Designing a minibinder against thioredoxin

How do you cover a greasy patch on a protein when charged side chains stand around it? That is the problem at this site on our target, thiol reductase thioredoxin, where leucines and phenylalanines lie beside glutamate, lysine and arginine. Everything I say about structures and binding comes from computed predictions, and none of it is measured.

Here is the target: MRRVTIKNFWSYDSDECNIQIPIIKDLEEIFKGRVVFENINAEENKEEVERYGIKEFPTIIVECNGREKERFIGLTQELFLKKAIERALSECQ

And here is the starting design, a helical minibinder of 87 residues: NMKEEKVIKLVARLFKEKKGVEAKELLEELKKMKKRYPDKEILLRPLKKVFELVLPSKIAEKTAKVFANFLFNPKKFKILEKVLKEQ

Predicted structure:
Amino acid sequence: MRRVTIKNFWSYDSDECNIQIPIIKDLEEIFKGRVVFENINAEENKEEVERYGIKEFPTIIVECNGREKERFIGLTQELFLKKAIERALSECQ
Amino acid sequence: NMKEEKVIKLVARLFKEKKGVEAKELLEELKKMKKRYPDKEILLRPLKKVFELVLPSKIAEKTAKVFANFLFNPKKFKILEKVLKEQ
């Protein structure tokens, strides 16, 4: 069983996160049932932010079975995230 | 000019090779960004972030200025479309 996960690290201190969340929701619908999406609030999850070394928000991490495949720092347009998810789905063993 | 067209072609190749993004898909995304950010100066930061996916930050910044100029000049926009559609 292979699992592709998208982790969107967001913060109340970043206006770009407000723009990123609707993009994540669109992708969630496109990949419904095939990809797990997690929106992770930095103020409520400081340990996870530190573990991933998150320095800026938003930061989006594409994982395969818990292993980081790609990282996107700052507001990231739907096209590039969609392609990264497709690559992860294709390559996840 | 010819140097700027070479930059556009190189960027399109890098996106295809590194991110699986075809040149026509890149063109459509750039058009969406222009609609969202209808001021050239406001577009520069989001555009730099896009090019940082395939280029070092300093080069991405210069590239963003080139693309923004092409997106907001009607004659250069036609050139941008032609170059990306031919890739």
């Amino acid at each position: 069983m292979r699992r592709v996960t998208i982790k969107n690290f967001w913060s109340y201190d970043s206006d770009e996160c407000n723009i990123q969340i609707p993009i994540i929701k669109d992708l969630e619908e496109i990949f419904k049932g095939r990809v797990v999406f997690e929106n992770i609030n930095a103020e409520e999850n400081k340990e996870e932010v530190e573990r991933y070394g998150i320095k800026e928000f938003p930061t989006i991490i594409v994982e395969c079975n818990g292993r980081e495949k790609e990282r996107f720092i700052g507001l990231t347009q739907e096209l590039f995230l969609k392609k990264a998810i497709e690559r992860a789905l294709s390559e996840c063993q | 000019n010819m140097k700027e067209e070479k930059v556009i072609k190189l960027v399109a190749r890098l996106f295809k090779e590194k991110k699986g993004v075809e040149a026509k898909e890149l063109l459509e995304e750039l058009k969406k960004m222009k609609k969202r950010y209808p001021d050239k100066e406001i577009l520069l930061r989001p555009l730099k972030k896009v090019f940082e996916l395939v280029l070092p930050s300093k080069i991405a910044e210069k590239t963003a200025k080139v693309f923004a100029n092409f997106l907001f000049n009607p004659k250069k926009f036609k050139i941008l479309e032609k170059v990306l559609k031919e890739q």

Each trial mutates the best design so far, and we carry its mutations forward only if they improve on that design.

1. We begin with K19Q and G20Q. Binder Lys19, in helix 1, forms a salt bridge with target Glu70 and a backbone hydrogen bond with target Arg87, whose positive charge lies close to its own. Gly20, in the binder's next loop, makes a backbone hydrogen bond with target Lys83. Of the two designs, the variant is the better predicted binder, so we keep both mutations. The salt bridge goes, the backbone bonds stay, and the new Gln20 hydrogen-bonds to Arg87. That bond, relief of charge repulsion, or both may explain the gain.

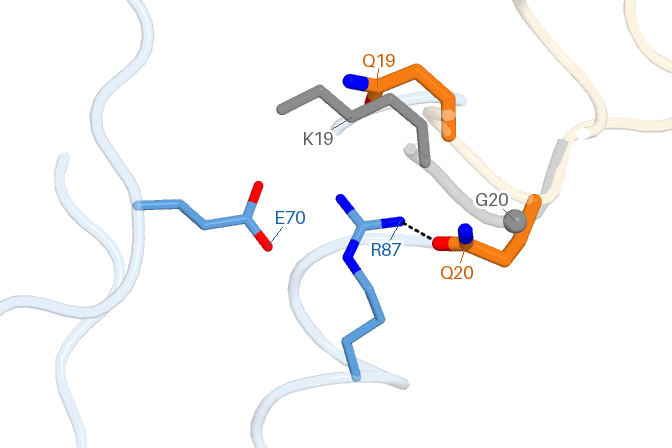
K19Q and G20Q are shown with old side chains in gray, new ones in orange, and target Glu70 and Arg87 in blue. In every panel, a dashed line is a polar contact in that particular model; only those that persist from model to model count as bonds in the text.

2. Next come E25I, M33S and K49H. In binder helix 2, Glu25 rests against target Leu79 and pairs with Lys83, while Met33 meets target Gln77. Lys49, in helix 3, grazes target Glu56, Ile73 and Gly74. The modelled interaction loses a great deal of strength against the best design so far. No reliable pose emerges, so the loss of the salt bridge is only one possible cause.

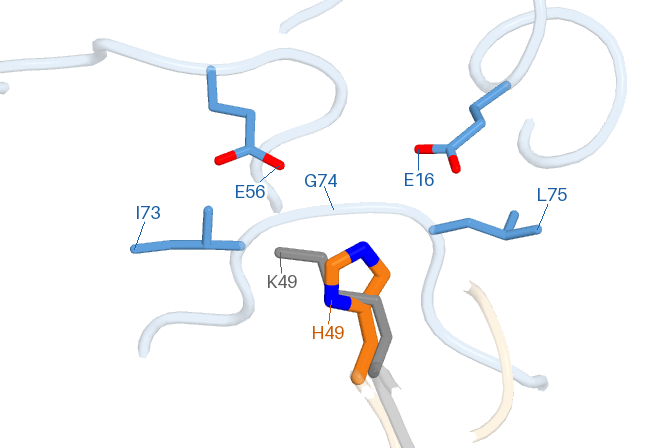
K49H, laid onto the earlier pose, appears with target Glu56, Ile73 and Gly74.

3. Now consider Q19Y and V21Y. Binder Gln19 has its backbone bond to target Arg87, and Val21, in the binder's loop, nestles against target Leu79, Phe80 and Lys83. Predicted affinity falls sharply, and the binder cannot be placed with confidence. Perhaps a tyrosine ring is too large for the space that valine fills.

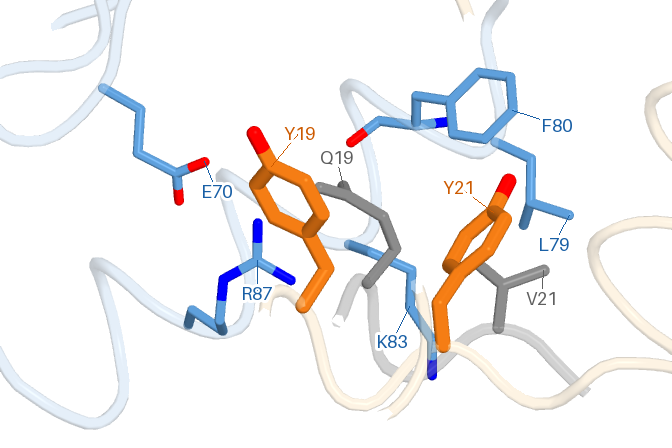
V21Y and Q19Y are drawn with target Leu79, Phe80, Lys83 and Arg87.

4. Q19K and V21W change those same positions, while R45M replaces a helix 3 arginine that forms salt bridges with target Glu16 and Glu56. The better predicted binder, by a wide margin, is the best design so far. The variant's contacts are uncertain. Crowding by tryptophan, renewed repulsion near target Arg87 and lost charge pairing could each contribute.

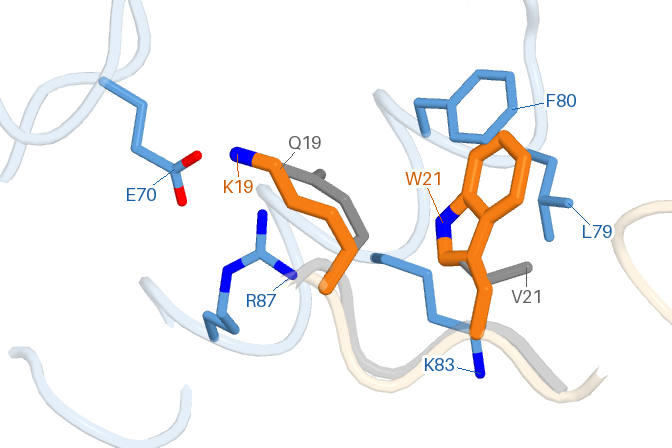
V21W and Q19K, laid onto the earlier pose, appear with target Leu79, Phe80, Lys83 and Arg87.

5. Take F15M and L53V. Binder Phe15, from helix 1, and Leu53, from helix 3, both press against target Phe80, and Leu53 also reaches target Phe72. The computed interaction loses strength, leaving no dependable pose. Both replacements are still hydrophobic, which suggests that size and shape matter here too.

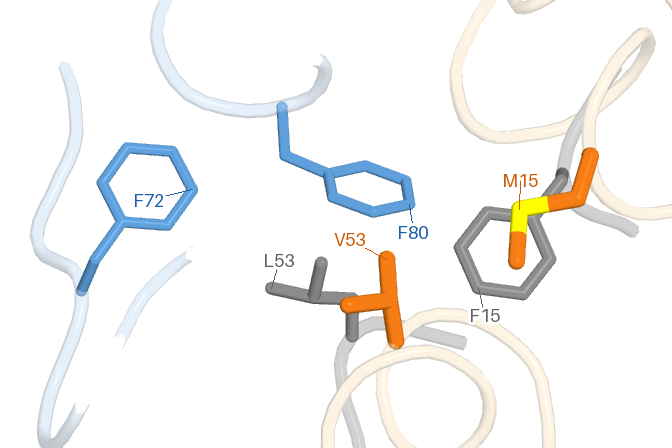
F15M and L53V are shown with target Phe72 and Phe80.

6. With V21A and M33L, we change the binder's loop valine, which contacts target Leu79, Phe80 and Lys83, and its methionine against target Gln77. Expected affinity falls steeply, and the binding geometry is unresolved. Alanine may leave a gap where the aromatic rings may have been crowded. That would imply a snug fit for valine, though each of these variants carries other mutations.

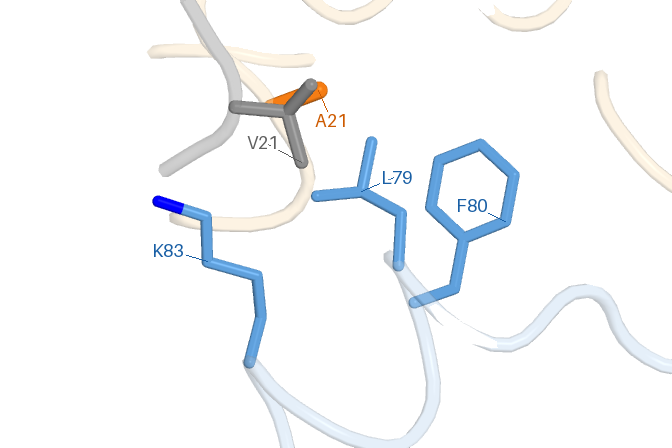
V21A is shown with target Leu79, Phe80 and Lys83.

7. Here we have F15M and R36P. Binder Phe15 lies against target Phe80, and Arg36, in helix 2, hydrogen-bonds to target Gln77. Of the two, the best design so far is predicted to bind far better. There is no trustworthy pose to inspect, but proline cannot make arginine's side-chain bond and may distort the helix, on top of any cost of losing the phenylalanine ring.

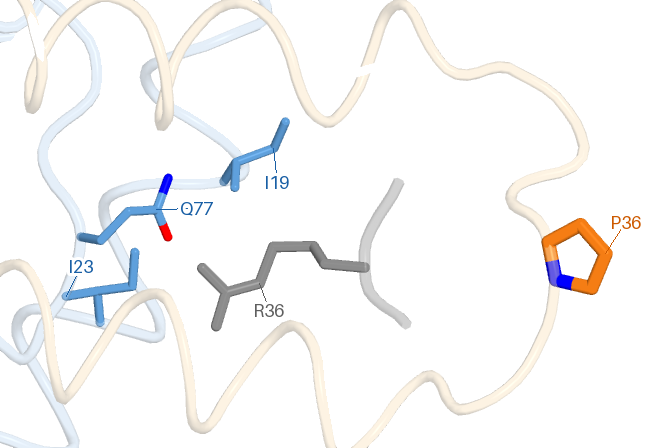
R36P, laid onto the earlier pose, appears with target Ile19, Ile23 and Gln77.

8. K49F comes alone, replacing the helix 3 lysine that brushes target Glu56, Ile73 and Gly74. The modelled interaction keeps about the same strength, so lysine stays. The new ring does settle against target Glu16, Gly74 and Leu75. Added contact need not mean improvement, perhaps because covering a charged glutamate offsets the extra packing.

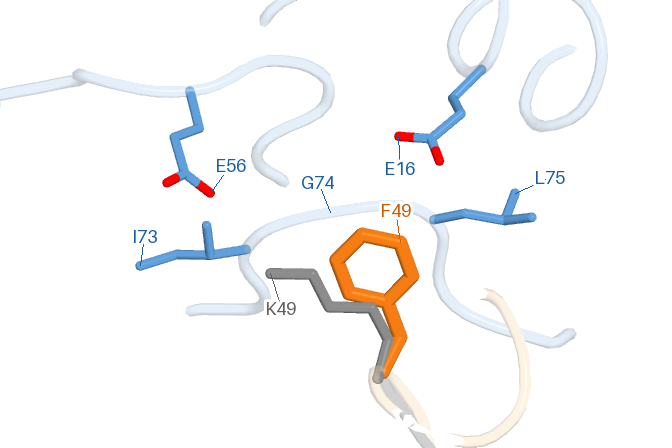
K49F is drawn with target Glu16, Glu56, Ile73, Gly74 and Leu75.

9. E25H and M33L return us to helix 2, where binder Glu25 contacts target Leu79 and Lys83, and binder Met33 contacts target Gln77. Predicted affinity falls a long way, with no convincing placement of the binder. Histidine is mostly uncharged and probably a poor partner for lysine, but M33L may share the blame.

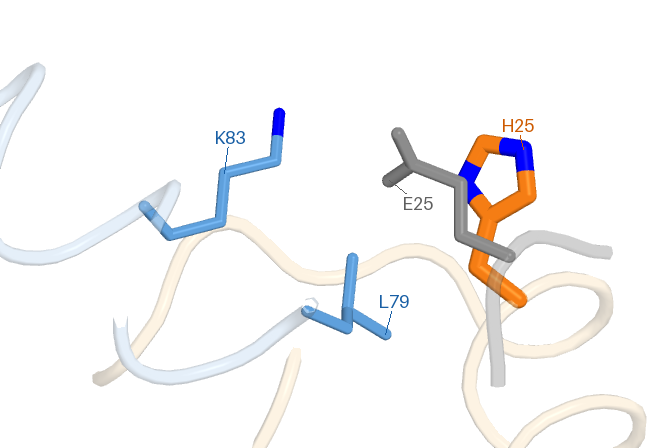
E25H is shown with target Leu79 and Lys83.

10. Now E25M and R36S replace the binder glutamate paired with target Lys83 and the binder arginine bonded to target Gln77. The better binder is expected to be the best design so far. The variant's pose is uncertain. Methionine could still cover target Leu79 but offers no charge, and serine may be too short to reach Gln77.

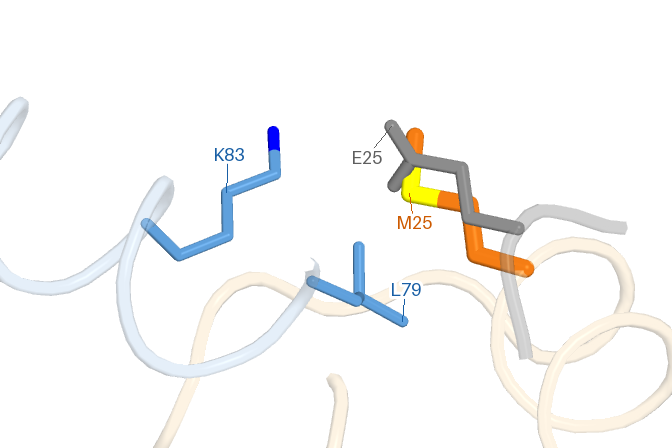
E25M is drawn with target Leu79 and Lys83.

11. Consider Y37D and E61K. Tyr37, in a binder loop, skims target Ile19, Leu75 and Gln77, while Glu61, in helix 4, has no regular partner on the target. The computed interaction loses much of its strength, and no clear pose remains. Such light contacts do not explain so large a loss.

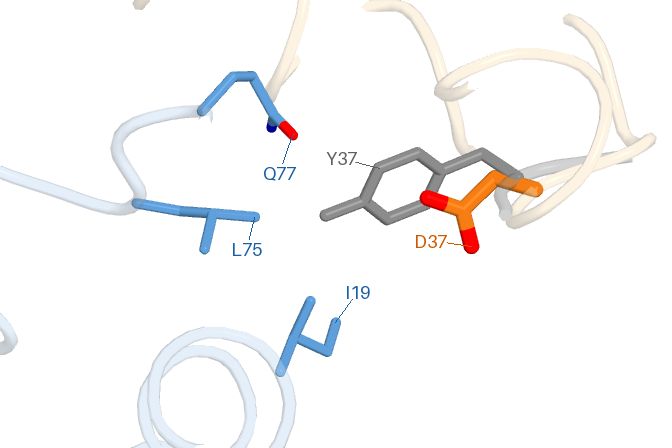
Y37D, laid onto the earlier pose, appears with target Ile19, Leu75 and Gln77.

12. V50N changes only the helix 3 valine that sits against target Phe80. Modelled affinity falls sharply. We cannot trust the new contacts, but the loss belongs to this mutation. Asparagine is similar in size and polar, so it probably pays for shedding water without finding a hydrogen-bond partner on the ring.

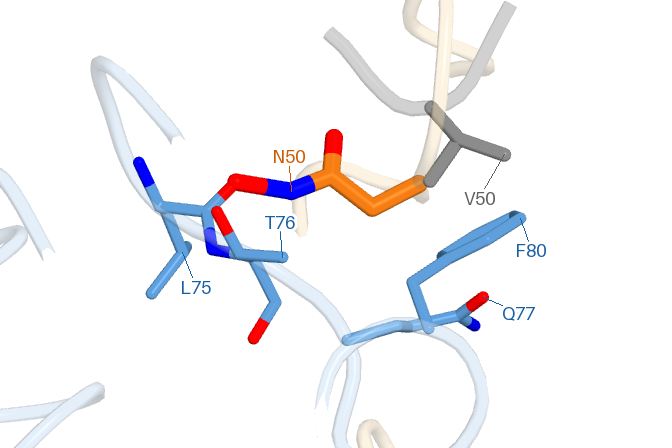
V50N is shown with target Leu75, Thr76, Gln77 and Phe80.

13. P46R replaces a proline in binder helix 3 that makes no consistent contact with the target. Of the two, the better predicted binder is the variant, and we carry it forward. The new Arg46 lies against target Leu75 and forms a salt bridge with target Glu16, while binder Arg45 loses its own bridge to that glutamate. Since one bridge replaces another, the gain may come from the packing or from removing a helical proline.

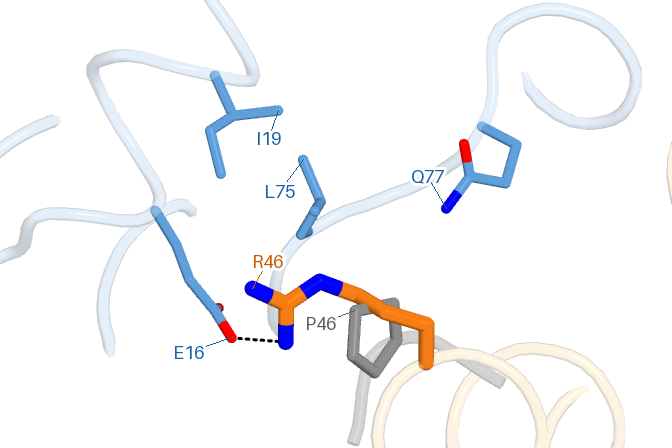
P46R is drawn with target Glu16, Ile19, Leu75 and Gln77.

14. F15P and Q19R both fall in binder helix 1, where Phe15 touches target Phe80 and Gln19 makes its backbone bond to target Arg87. The predicted interaction loses strength heavily against the best design so far, and its geometry is unclear. Proline removes the aromatic ring and likely disrupts the helix, while arginine may bring back the repulsion with Arg87.

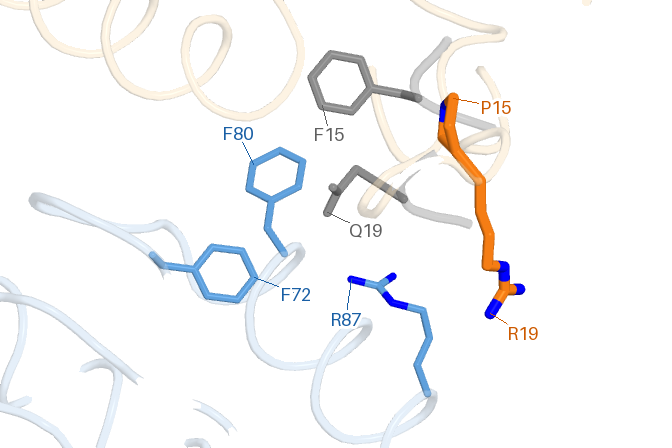
Q19R and F15P, laid onto the earlier pose, appear with target Phe72, Phe80 and Arg87.

15. Next are K6E and Y37S. Binder Lys6, in helix 1, has no lasting target contact, and binder Tyr37 only grazes target Ile19, Leu75 and Gln77. Predicted affinity rises, and we keep both. Neither new residue engages the target steadily, so the contacts offer no explanation. We do learn that this tyrosine is dispensable here, so its removal alone is unlikely to account for trial 11.

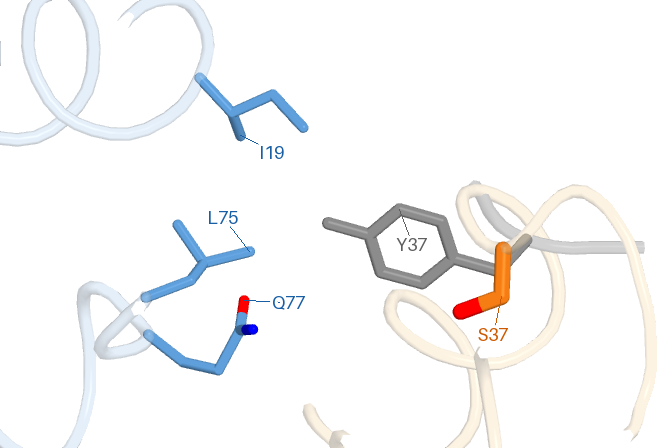
Y37S is shown with target Ile19, Leu75 and Gln77.

16. Now take E29V, K49V and K58E. Binder Glu29, in helix 2, lies against target Gln77, Leu79 and Phe80. Binder Lys49 brushes target Glu56 and Ile73, and Lys58, in helix 4, has no stable target contact. The variant is the better computed binder, so all three go forward. Val29 keeps the glutamate's neighbours, and Val49 rests on target Gly74. Taking a charge off the hydrophobic patch plausibly helps, though we cannot credit any one mutation.

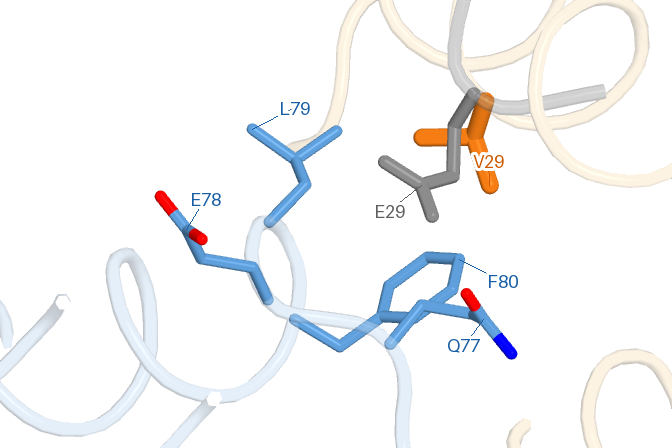
E29V is drawn with target Gln77, Glu78, Leu79 and Phe80.

17. Q20G comes with A23P. Binder Gln20 has a backbone bond to target Lys83 and a hydrogen bond to target Arg87, while Ala23, in helix 2, has no persistent target contact. The modelled interaction loses strength. Glycine keeps the backbone bond but gives up Arg87, and the proline gains no partner. This supports a role for the glutamine, although proline may carry its own cost.

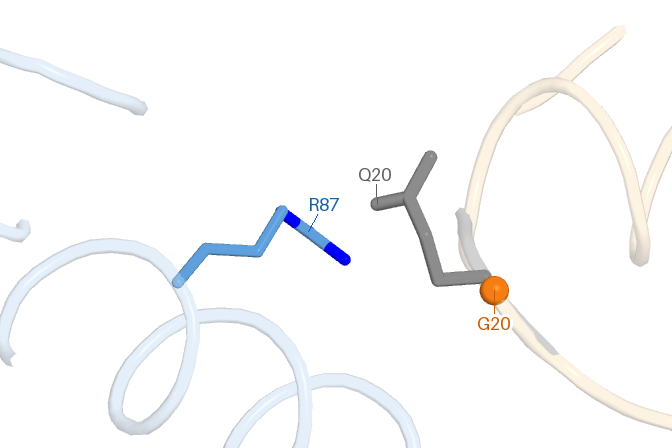
Q20G is shown with target Arg87.

18. R46F and V50L alter helix 3, where binder Arg46 now rests on target Leu75 without a steady salt bridge, and binder Val50 meets target Phe80. Expected affinity falls far below that of the best design so far, with no credible pose. Leucine may crowd Phe80, or phenylalanine may suit the edge of the site less well than a flexible, charged arginine.

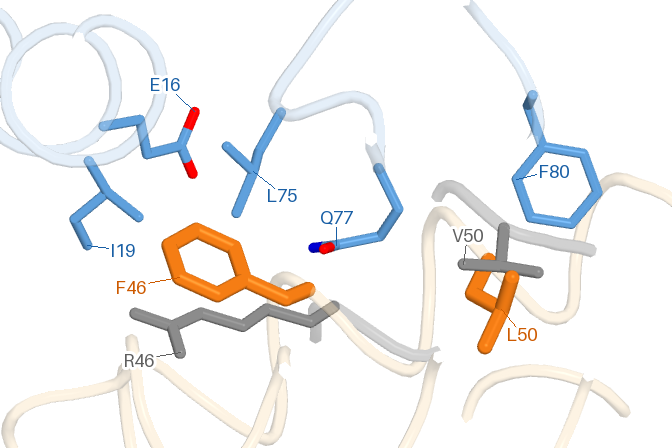
R46F and V50L are drawn with target Glu16, Leu75 and Phe80.

19. E25Q changes just the binder glutamate that leans on target Leu79 and pairs with target Lys83. Of the two, the best design so far is much the better predicted binder, and the variant cannot be reliably positioned. Glutamine preserves the shape while removing the charge, so I infer that the charge matters, in line with the isoleucine, histidine and methionine variants.

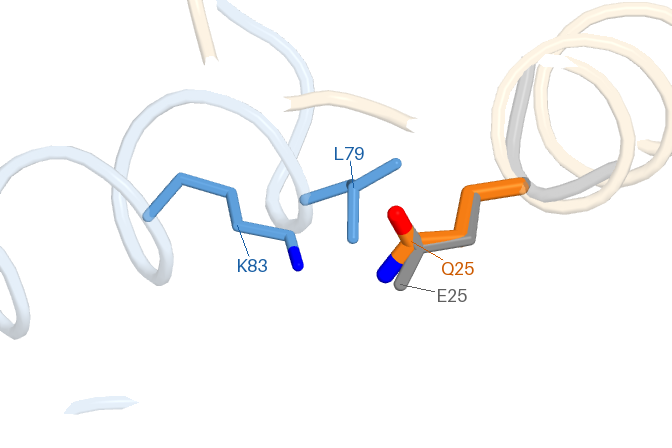
E25Q, laid onto the earlier pose, appears with target Leu79 and Lys83.

The best design overall comes from trial 16 and is predicted to bind far better than the start, with a confidently modelled interface. It carries K6E, K19Q, G20Q, E29V, Y37S, P46R, K49V and K58E.

Here is its sequence: NMKEEEVIKLVARLFKEKQQVEAKELLEVLKKMKKRSPDKEILLRRLKVVFELVLPSEIAEKTAKVFANFLFNPKKFKILEKVLKEQ

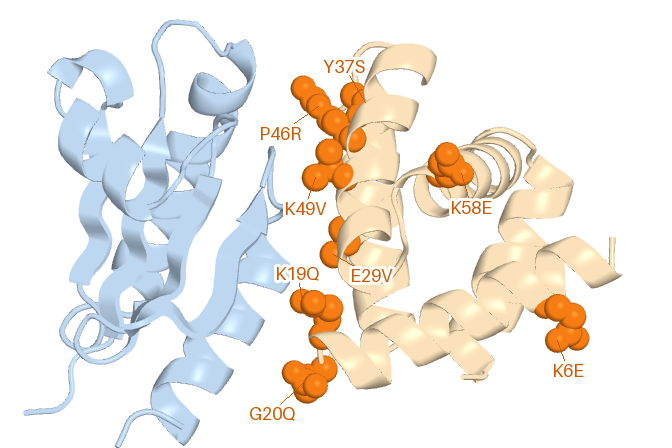
The final complex shows the target in pale blue and the binder in pale orange, with side chains that differ from the start as orange spheres.

So what does this target want? The predictions favor a closely fitted hydrophobic cradle around its Phe80, built from binder Phe15, Val21, Val29, Val50 and Leu53. Alongside, binder Met33 covers target Gln77, a long arginine at binder position 46 lies on target Leu75, and a compact valine at 49 meets target Gly74. At the positively charged rim, they favor a negative glutamate at binder position 25 to pair with target Lys83, and neutral glutamines at 19 and 20 to hydrogen-bond with target Arg87.

The predictions warn most clearly against neutralizing binder Glu25 or making binder Val50 polar, since single mutations isolate those effects. More tentatively, they disfavor resizing the binder's valines at 21 and 50, trimming its Phe15 and Leu53, putting proline into its contacting helices, and placing positive charge beside target Arg87.